# Mutations in a nanobody against a Flavobacterium lipocalin-like protein

The target is a lipocalin-like protein from Flavobacterium, possibly one domain of it; the binder is a nanobody.

Target sequence: MKKTILVITATTALFFASCADKTNKTEGEATSVESTQAEPEKAAEPEEATIVGTWKLSDIDLGMEAPKGKEQALEDMKKKMIAETVYTFNADGTMTFKNPMVPETPATYTQEDSKIIITDNKTKKAETISVEELTAEKLVLSSEQGGRKAVMTFSK

Starting nanobody, numbered sequentially along the chain like the target: QVQLVESGGGLVQAGGSLRLSCTASGYISGIFIAAWYRQAPGKERELVAAILFDGKIIYADSVKGRFTISRDNTKNTVSLQMDSLKPEDTAVYYCNAIGAPDGQILPRSFWGQGTQVTVSS

In silico complex, binder last:
């Protein structure tokens, strides 16, 4: 099986609607059937899941345990990251990213199986990042170094 | 490549003070968390203190009131002032940073090699 990110699903034209809950954050292609028919058309060829697009952070796990009683401070930091982190992947292999600590930064990327390889345009250094999940509405990226794993969850 | 270099460890009598320092070599523009951990012989590594990117600070209960973490942006350093030291503070102390070096899209964790702190009774 190719790793394809395939999705099997379907997509676009859209649909629809109602259901934000259809955007459950799991993979998904198959889930489409559950909900909706009552509604709106489509047709349509379902949209293939692709990394291309603008992704806003919806959750982050930095792999750090807060001491008892300080969980709110870690949560407040996560809220600021969620509010201000945006990554954009373009179809031509370019991308940009920003977060509260880093201004919008241009780079290039390629995909290989369940990984993306991102190269800084200025330094030419490449980094490999794992794609844990990719659907039409959800992207989960992870990286591990030194015994700590960061996981970032994005939505469109 | 980013590396963290710790200094300031050593031997001190109970009740004394030490100041640990951690300096990043290389370019890090997106530090989300800087932290100190420690590991005593036969024990798991534990968080001692962390400073988050928004300036909030977290301390383990066992060091609260005695240790102070701080960051000096002009020298790219994170420090741990350790006062009123006790024999149970004896451990290897590790600097940790989570951040995104220039051109990185995901935060990475960086660790120093550790510096020994020994508190004699």
């Amino acid at each position: 099986m190719k790793k394809t990110i395939l999705v099997i699903t379907a997509t676009t034209a859209l649909f629809f609607a109602s259901c934000a809950d259809k955007t459950n954050k799991t993979e998904g292609e198959a889930t489409s059937v559950e909900s909706t028919q009552a509604e709106p058309e489509k047709a349509a060829e379902p949209e293939e899941a692709t990394i291309v697009g603008t992704w806003k952070l919806s959750d982050i796990d930095l792999g750090m345990e807060a001491p008892k009683g300080k969980e709110q401070a870690l949560e407040d930091m996560k809220k600021k990251m969620i509010a201000e982190t945006v990554y954009t992947f373009n179809a031509d292999g370019t991308m940009t990213f920003k977060n509260p600590m880093v201004p919008e930064t241009p780079a290039t990327y390629t995909q290989e199986d369940s990984k993306i390889i991102i190269t800084d345009n200025k330094t030419k250094k490449a980094e490999t990042i794992s794609v844990e999940e990719l659907t039409a509405e959800k992207l989960v990226l992870s990286s591990e170094q030194g015994g700590r794993k960061a996981v970032m969850t994005f939505s469109k | 490549q980013v590396q963290l270099v710790e200094s300031g460890g050593g031997l001190v009598q109970a009740g004394g003070s030490l100041r640990l320092s951690c300096t990043a070599s290389g370019y890090i523009s997106g530090i989300f968390i800087a932290a100190w951990y420690r590991q005593a012989p036969g024990k798991e590594r534990e968080l001692v203190a962390a400073i988050l990117f928004d300036g909030k600070i977290i301390y383990a209960d066992s060091v609260k009131g005695r240790f102070t973490i701080s960051r000096d942006n002009t020298k790219n350093t994170v420090s741990l002032q350790m006062d009123s030291l006790k024999p149970e503070d004896t451990a290897v102390y590790y600097c940790n940073a989570i951040g995104a070096p220039d051109g990185q899209i995901l935060p990475r964790s960086f660790w120093g090699q550790g510096t020994q702190v020994t508190v004699s009774s």

All structures and binding effects described here were computed, not measured.

1. The first mutant carried p.Ile31Trp/p.Gln104Arg/p.Arg108Gly, one mutation in CDR1 and two in CDR3. Its predicted affinity was about the same as that of the starting design, which remained the current lead. In that lead, Ile31 only grazed the target's Met101, Gln104 hydrogen-bonded to Glu127, and Arg108 formed a salt bridge with Glu127 and a hydrogen bond to Ser143. The mutant's modelled contacts were too uncertain to read. Possibly the positive charge added at 104 made up for the one removed at 108, but the combination cannot show this.

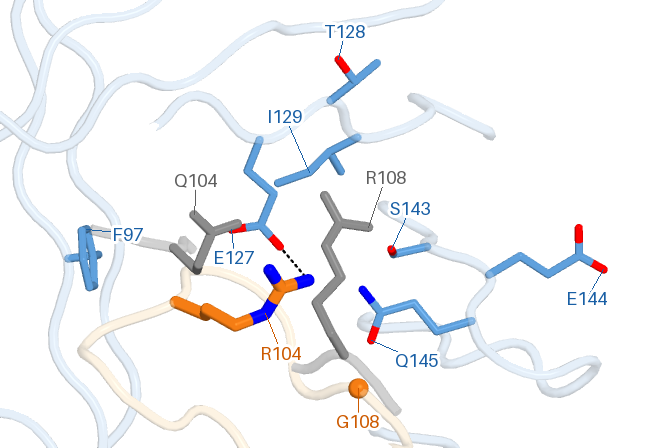
Close-up of p.Gln104Arg and p.Arg108Gly near target residues Glu127 and Ser143, with old side chains gray, new ones orange and target residues blue. Each close-up shows one of several predicted models, with close polar atoms joined by dashes; a bond that most other predictions lack is treated as absent in the text.

2. The next mutant carried p.Ile58Asn, in CDR2. It was predicted to be tolerated, neither ahead nor behind, and the current lead stayed. Ile58 had lain against the target's Lys70, whereas Asn58 held no steady contact. Elsewhere, the binder's Asp102 gained a salt bridge with Lys125, while its Leu106 lost touch with Ile129. The new charge pair may have offset the lost contacts.

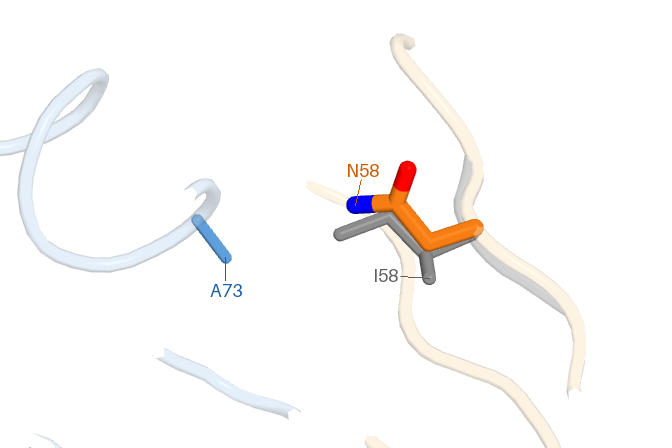
Close-up of p.Ile58Asn near target residue Ala73, with the old binder laid onto the new pose.

3. At position 33 in CDR1, the mutant carried p.Ile33Lys. It was inferior by the score, so the current lead was kept. Ile33 had rested on the target's Met77; the contacts of Lys33 could not be modelled reliably. A likely reason is that a charged side chain suits this greasy surface poorly.

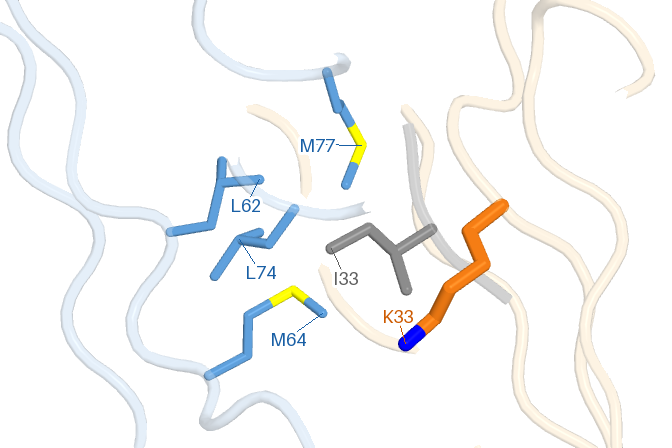
Close-up of p.Ile33Lys near target residues Leu62, Met64, Leu74 and Met77.

4. This mutant combined p.Ile33Gly in CDR1 with p.Leu106Met in CDR3. Predicted binding was essentially unchanged, and the current lead stayed in place. Gly33 has no side chain and lost the contact with Met77. Met106 kept all of Leu106's neighbours on the target: Ile129, Leu141, Ser142, Ser143 and Met152. The pair was scored together, so the effect of each mutation remained unknown.

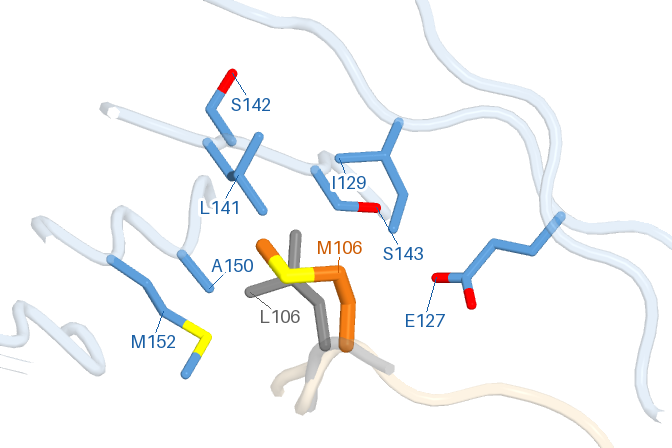
Close-up of p.Leu106Met near target residues Ile129, Leu141, Ser142, Ser143 and Met152.

5. Here the mutant was p.Ile33Ala/p.Leu52Ile/p.Ile58Met, with one mutation in CDR1 and two in CDR2. It came out level with the current lead in the prediction and did not replace it. Ala33 lost the contact with Met77, Ile52 still lay against Ala73, and Met58 touched Lys70 and Ala73 only lightly. All three replacements were uncharged and nonpolar, which may be why the model tolerated them.

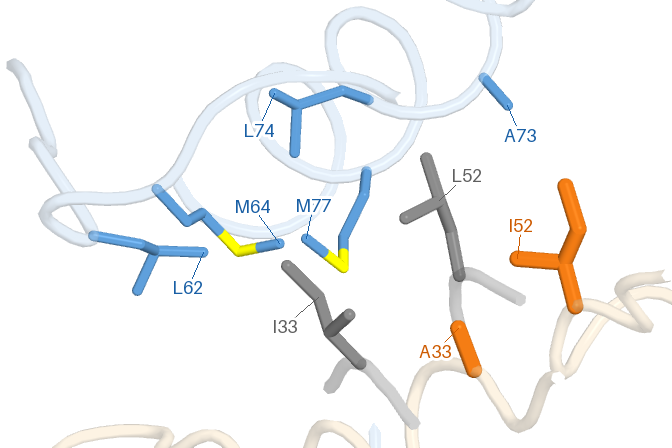
Close-up of p.Ile33Ala and p.Leu52Ile near target residues Leu62, Met64, Ala73, Leu74 and Met77.

6. Three CDR3 mutations were joined in p.Asn96Leu/p.Ile105Ala/p.Arg108Lys. This mutant was superior by the score and became the current lead. Leu96 brushed Met64, where Asn96 had made no steady contact. Ala105 gave up Ile118 and Ile129 but stayed against Tyr87 and Phe97, and its backbone now hydrogen-bonded to Glu127 as well as Tyr87. Lys108 kept the salt bridge with Glu127 and the hydrogen bond to Ser143, and reached Gln145. The binder's Leu106 also gained a backbone hydrogen bond to Glu127, and its Asp61 a salt bridge with Lys70. The extra polar contacts may have helped, but no single mutation can take the credit.

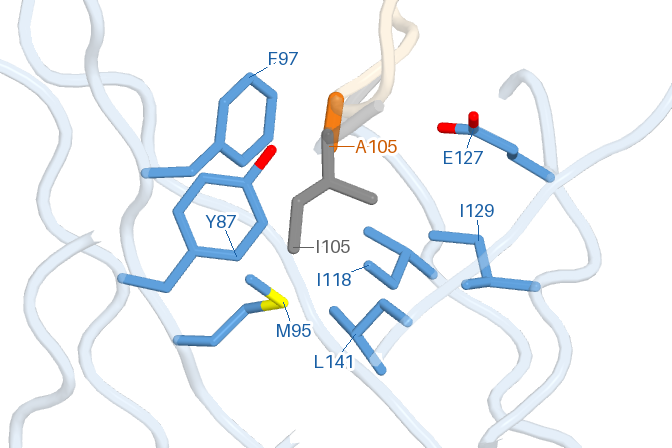
Close-up of p.Ile105Ala near target residues Tyr87, Phe97, Ile118, Glu127 and Ile129.

7. The mutant p.Phe53Ile/p.Asp102Gln/p.Ala105Leu changed one CDR2 and two CDR3 residues. Its predicted affinity decreased, and the current lead was retained. Phe53 had covered Met77, Lys80, Met81, Pro100 and Met101; Asp102 had skimmed Thr123 and Lys125; Ala105 had sat against Tyr87 and Phe97. None of the replacements had a reliable modelled position. Isoleucine offers less surface than phenylalanine, which is one possible cause, but the three effects cannot be separated.

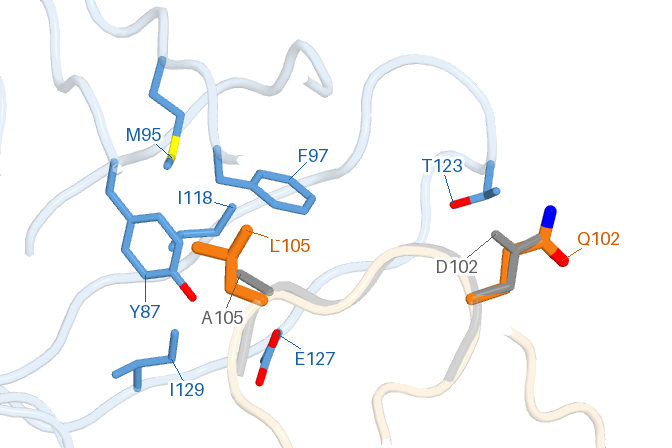
Close-up of p.Asp102Gln and p.Ala105Leu near target residues Tyr87, Phe97, Thr123 and Glu127.

8. Two further CDR3 mutations made up p.Leu106Tyr/p.Lys108Leu. The pair was predicted to be strongly damaging, and the current lead stayed. Leu106 had touched Tyr87, Ile129, Leu141, Ser142 and Met152, while Lys108 had paired with Glu127. Neither new side chain could be placed with confidence. Tyrosine is bulkier and more polar than leucine, and leucine cannot replace lysine's charge; either change might have contributed.

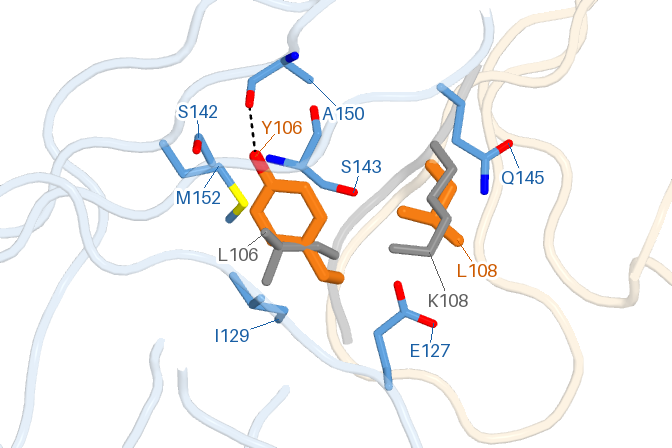
Close-up of p.Leu106Tyr and p.Lys108Leu near target residues Glu127, Ile129, Ser143, Gln145 and Met152.

9. The single mutation p.Gln104Gly shortened a CDR3 side chain to nothing. Predicted binding did not move appreciably, and the current lead was unchanged. Gln104 had rested against Glu127, and Gly104 kept only slight contact with Glu127 and Phe97. The glutamine side chain therefore seems to have contributed little.

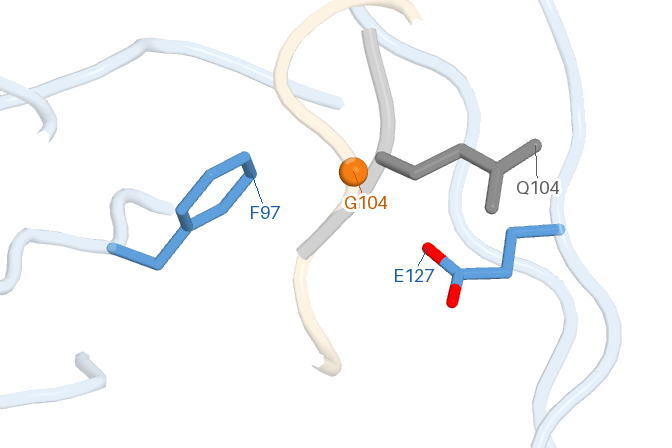
Close-up of p.Gln104Gly near target residues Phe97 and Glu127.

10. Also in CDR3, the next mutant carried p.Pro107Gly. It fell far behind in the prediction, and the current lead was kept. Pro107 had lain against the target's Leu62 and Met152, two greasy residues. Gly107 had no trustworthy modelled pose, but with no side chain it could not replace that nonpolar surface, a probable part of the loss.

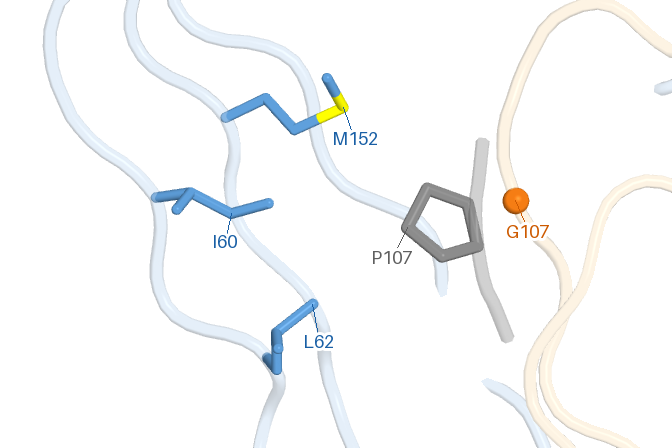
Close-up of p.Pro107Gly near target residues Ile60, Leu62 and Met152.

11. The mutant p.Leu52Ser/p.Gln104Leu/p.Ser109Glu changed one CDR2 and two CDR3 residues. It scored about even with the current lead, which stayed. Ser52 exchanged contacts with Ala73 and Met77 for a hydrogen bond to Lys70. Leu104 added Phe97 and Ile118 to Glu127, and Glu109 formed a salt bridge with Arg148. The whole pose shifted, however, and the binder's Ile33 lost Met64 and Met77 while gaining Pro67. The new polar contacts may have been cancelled by lost greasy ones.

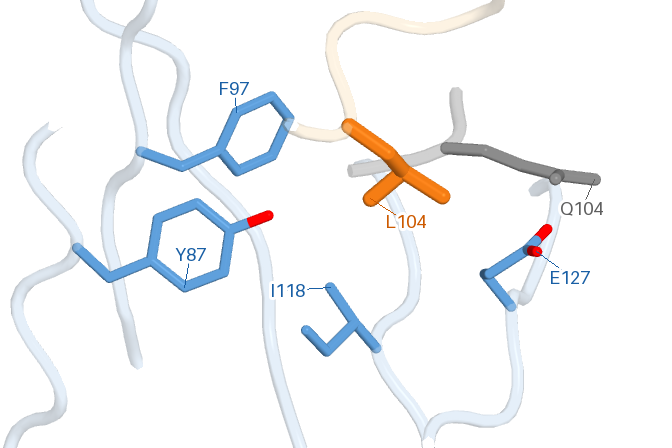
Close-up of p.Gln104Leu near target residues Tyr87, Phe97, Ile118 and Glu127.

12. The next mutant carried p.Ile98Val, in CDR3. It was predicted to be tolerated, with no real change in affinity, and the current lead remained. Val98 kept Ile98's contact with the target's Leu62, although the binder's Ser109 lost its contact with Arg148. Valine is only slightly smaller and equally nonpolar, which fits the neutral result.

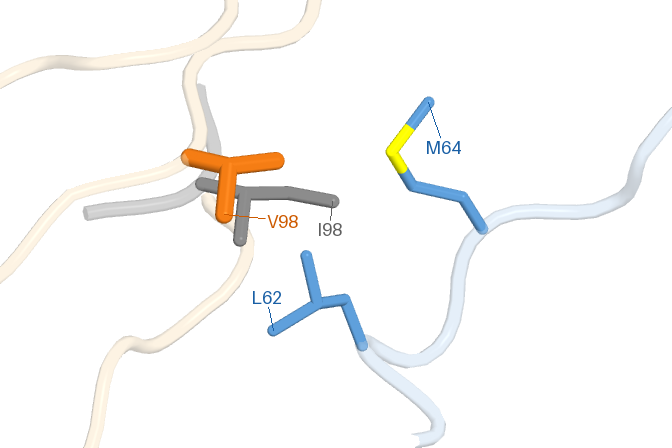
Close-up of p.Ile98Val near target residues Leu62 and Met64.

13. Position 58 in CDR2 was changed again, by p.Ile58Leu. The prediction showed no meaningful difference, and the current lead was not replaced. Ile58 had made light contact with Pro67, Lys70 and Ala73; Leu58 settled more fully against Pro67 and Lys70. The two side chains match in size and polarity, so a similar result is unsurprising.

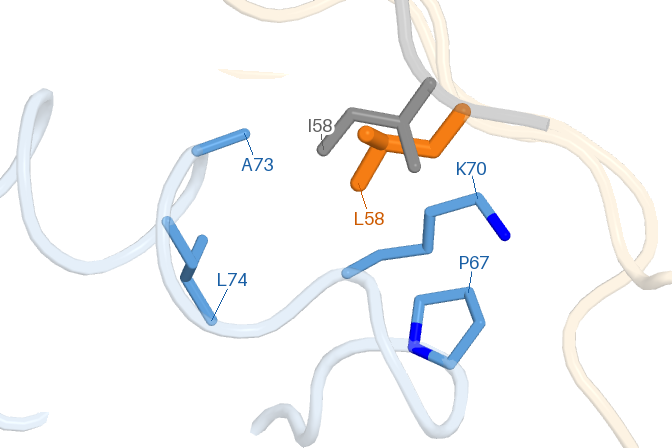
Close-up of p.Ile58Leu near target residues Pro67, Lys70, Ala73 and Leu74.

14. In CDR3, the mutant carried p.Ala105Asn. Predicted affinity decreased, and the current lead stayed. Asn105 kept its contacts with Tyr87 and Phe97 and its backbone hydrogen bond to Tyr87, and its side chain added another to Tyr87. But the backbone hydrogen bonds to Glu127 from both residue 105 and Leu106 were gone. The added polar group apparently did not repay that loss.

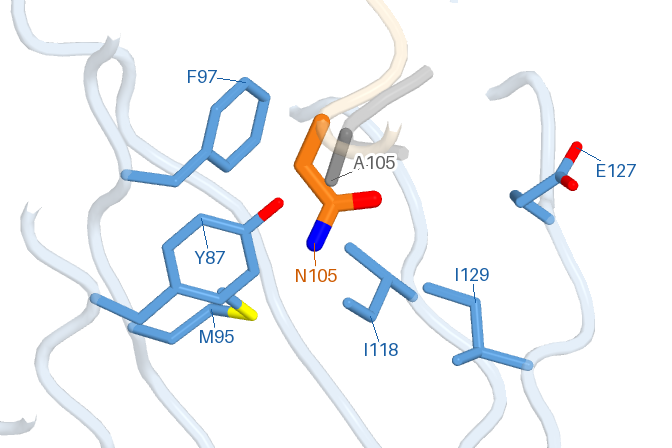
Close-up of p.Ala105Asn near target residues Tyr87, Phe97 and Glu127.

15. This mutant carried p.Leu106Met alone, in CDR3. It came out far ahead in the prediction and became the current lead. Met106 gave up Tyr87 and gained Ser143, while keeping Ile129, Leu141, Ser142, Met152 and the backbone hydrogen bond to Glu127. The binder's Trp111 also gained a side-chain hydrogen bond to the backbone of Gly146. Methionine's long, nonpolar side chain plausibly suits this surface, though the contacts do not fully explain so large a gain. The same mutation had shown no net benefit beside p.Ile33Gly in the starting design.

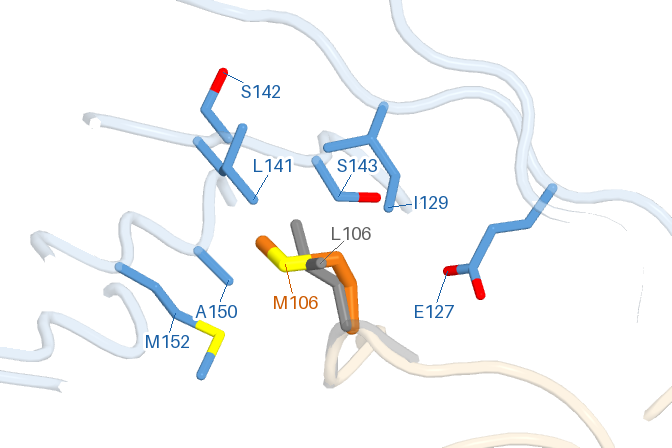
Close-up of p.Leu106Met near target residues Glu127, Ile129, Leu141, Ser143 and Met152.

16. Back in CDR1, the mutant carried p.Ile33Val. Its predicted binding was on a par with the current lead, which was kept. Val33 lost Leu62 but still rested against Met64 and Met77. Valine remains nonpolar, and this may be enough here.

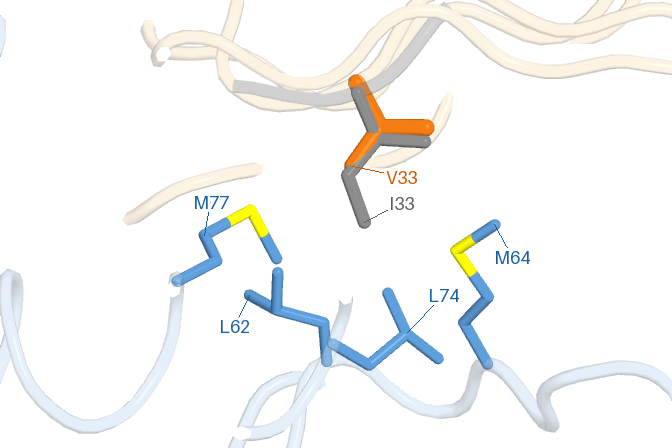
Close-up of p.Ile33Val near target residues Leu62, Met64, Leu74 and Met77.

17. The mutant p.Phe32Ile/p.Leu96Asn changed one residue in CDR1 and one in CDR3, the latter back to the starting asparagine. Predicted affinity increased, and the mutant became the current lead. Phe32 had touched Met81 and Met101; Ile32 touched Leu62, Met77 and Met101. Leu96 had lain against Arg148, whereas Asn96 hydrogen-bonded to it. A polar partner may suit that charged arginine better, but the two contributions were not isolated.

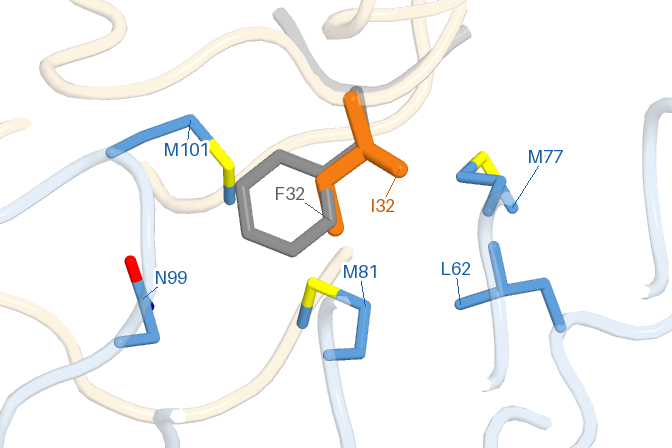
Close-up of p.Phe32Ile near target residues Leu62, Met77, Met81 and Met101.

18. The mutant p.Lys56Gly/p.Ile58Val/p.Gly103Thr changed two CDR2 residues and one in CDR3. It was inferior by the score, leaving the current lead in place. Lys56 had formed a salt bridge with Asp76 and covered Ala73, despite lying near the like-charged Lys80; Gly56 made no steady contact. Val58 kept Pro67 and Lys70 but lost Ala73 and Leu74. Thr103 gained a hydrogen bond to Asp120, and the binder's Asp102 a salt bridge with Lys125. Loss of the Lys56 charge pair may have outweighed these gains, though the mutations were not tested apart.

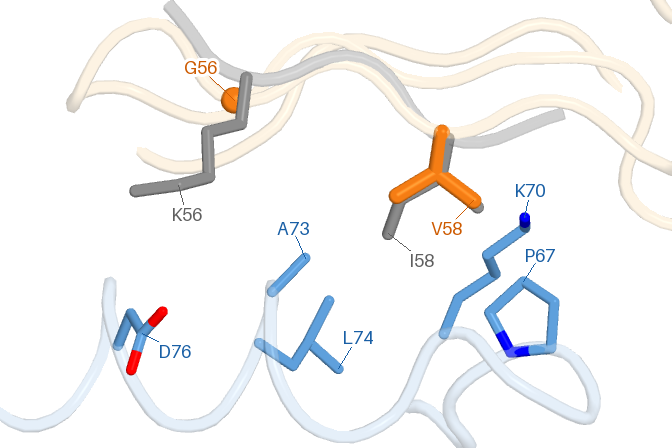
Close-up of p.Lys56Gly and p.Ile58Val near target residues Pro67, Lys70, Ala73, Leu74 and Asp76.

The best design overall was the mutant from trial 17, predicted to bind far better than the start. It differs by p.Phe32Ile/p.Ile105Ala/p.Leu106Met/p.Arg108Lys, and its interface was modelled with confidence.

Final nanobody: QVQLVESGGGLVQAGGSLRLSCTASGYISGIIIAAWYRQAPGKERELVAAILFDGKIIYADSVKGRFTISRDNTKNTVSLQMDSLKPEDTAVYYCNAIGAPDGQAMPKSFWGQGTQVTVSS

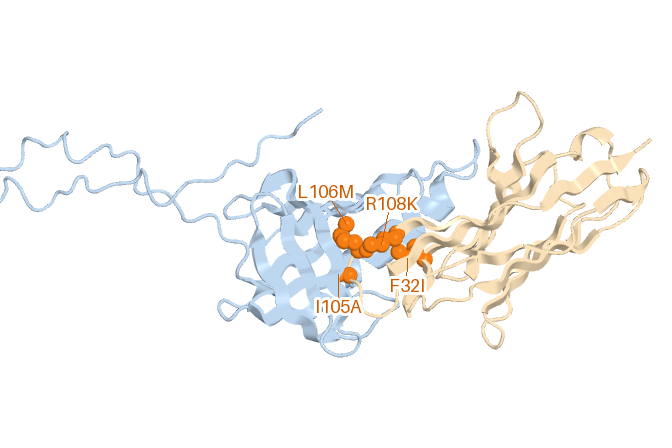
The whole final complex, with the target pale blue, the binder pale orange and the side chains that differ from the start shown as orange spheres.

What the predictions favor against this target is a CDR3 that combines nonpolar contacts with a few polar ones. Position 106 carries the clearest lesson: methionine was strongly favored over leucine when tested alone in an improved design, while tyrosine appeared only in a damaging pair. Proline is favored at 107, where glycine was very costly. Position 105 favors small alanine over asparagine; leucine there is doubtful, having failed in company. A positive charge at 108 can pair with the target's Glu127, but its separate value was never isolated.

In CDR1, position 33 wants an uncharged side chain: valine was tolerated and lysine was not. Isoleucine at 32 and asparagine at 96, facing Arg148, came with a joint gain. In CDR2, keeping Phe53 over the target's methionines and Lys56 beside Asp76 looks prudent, though each was replaced only within a losing combination. Positions 58 and 104 appear permissive, and 98 accepted valine. The things to avoid are charge against the greasy patch at 33, glycine at 107, and trading the backbone hydrogen bonds to Glu127 for a new side-chain one.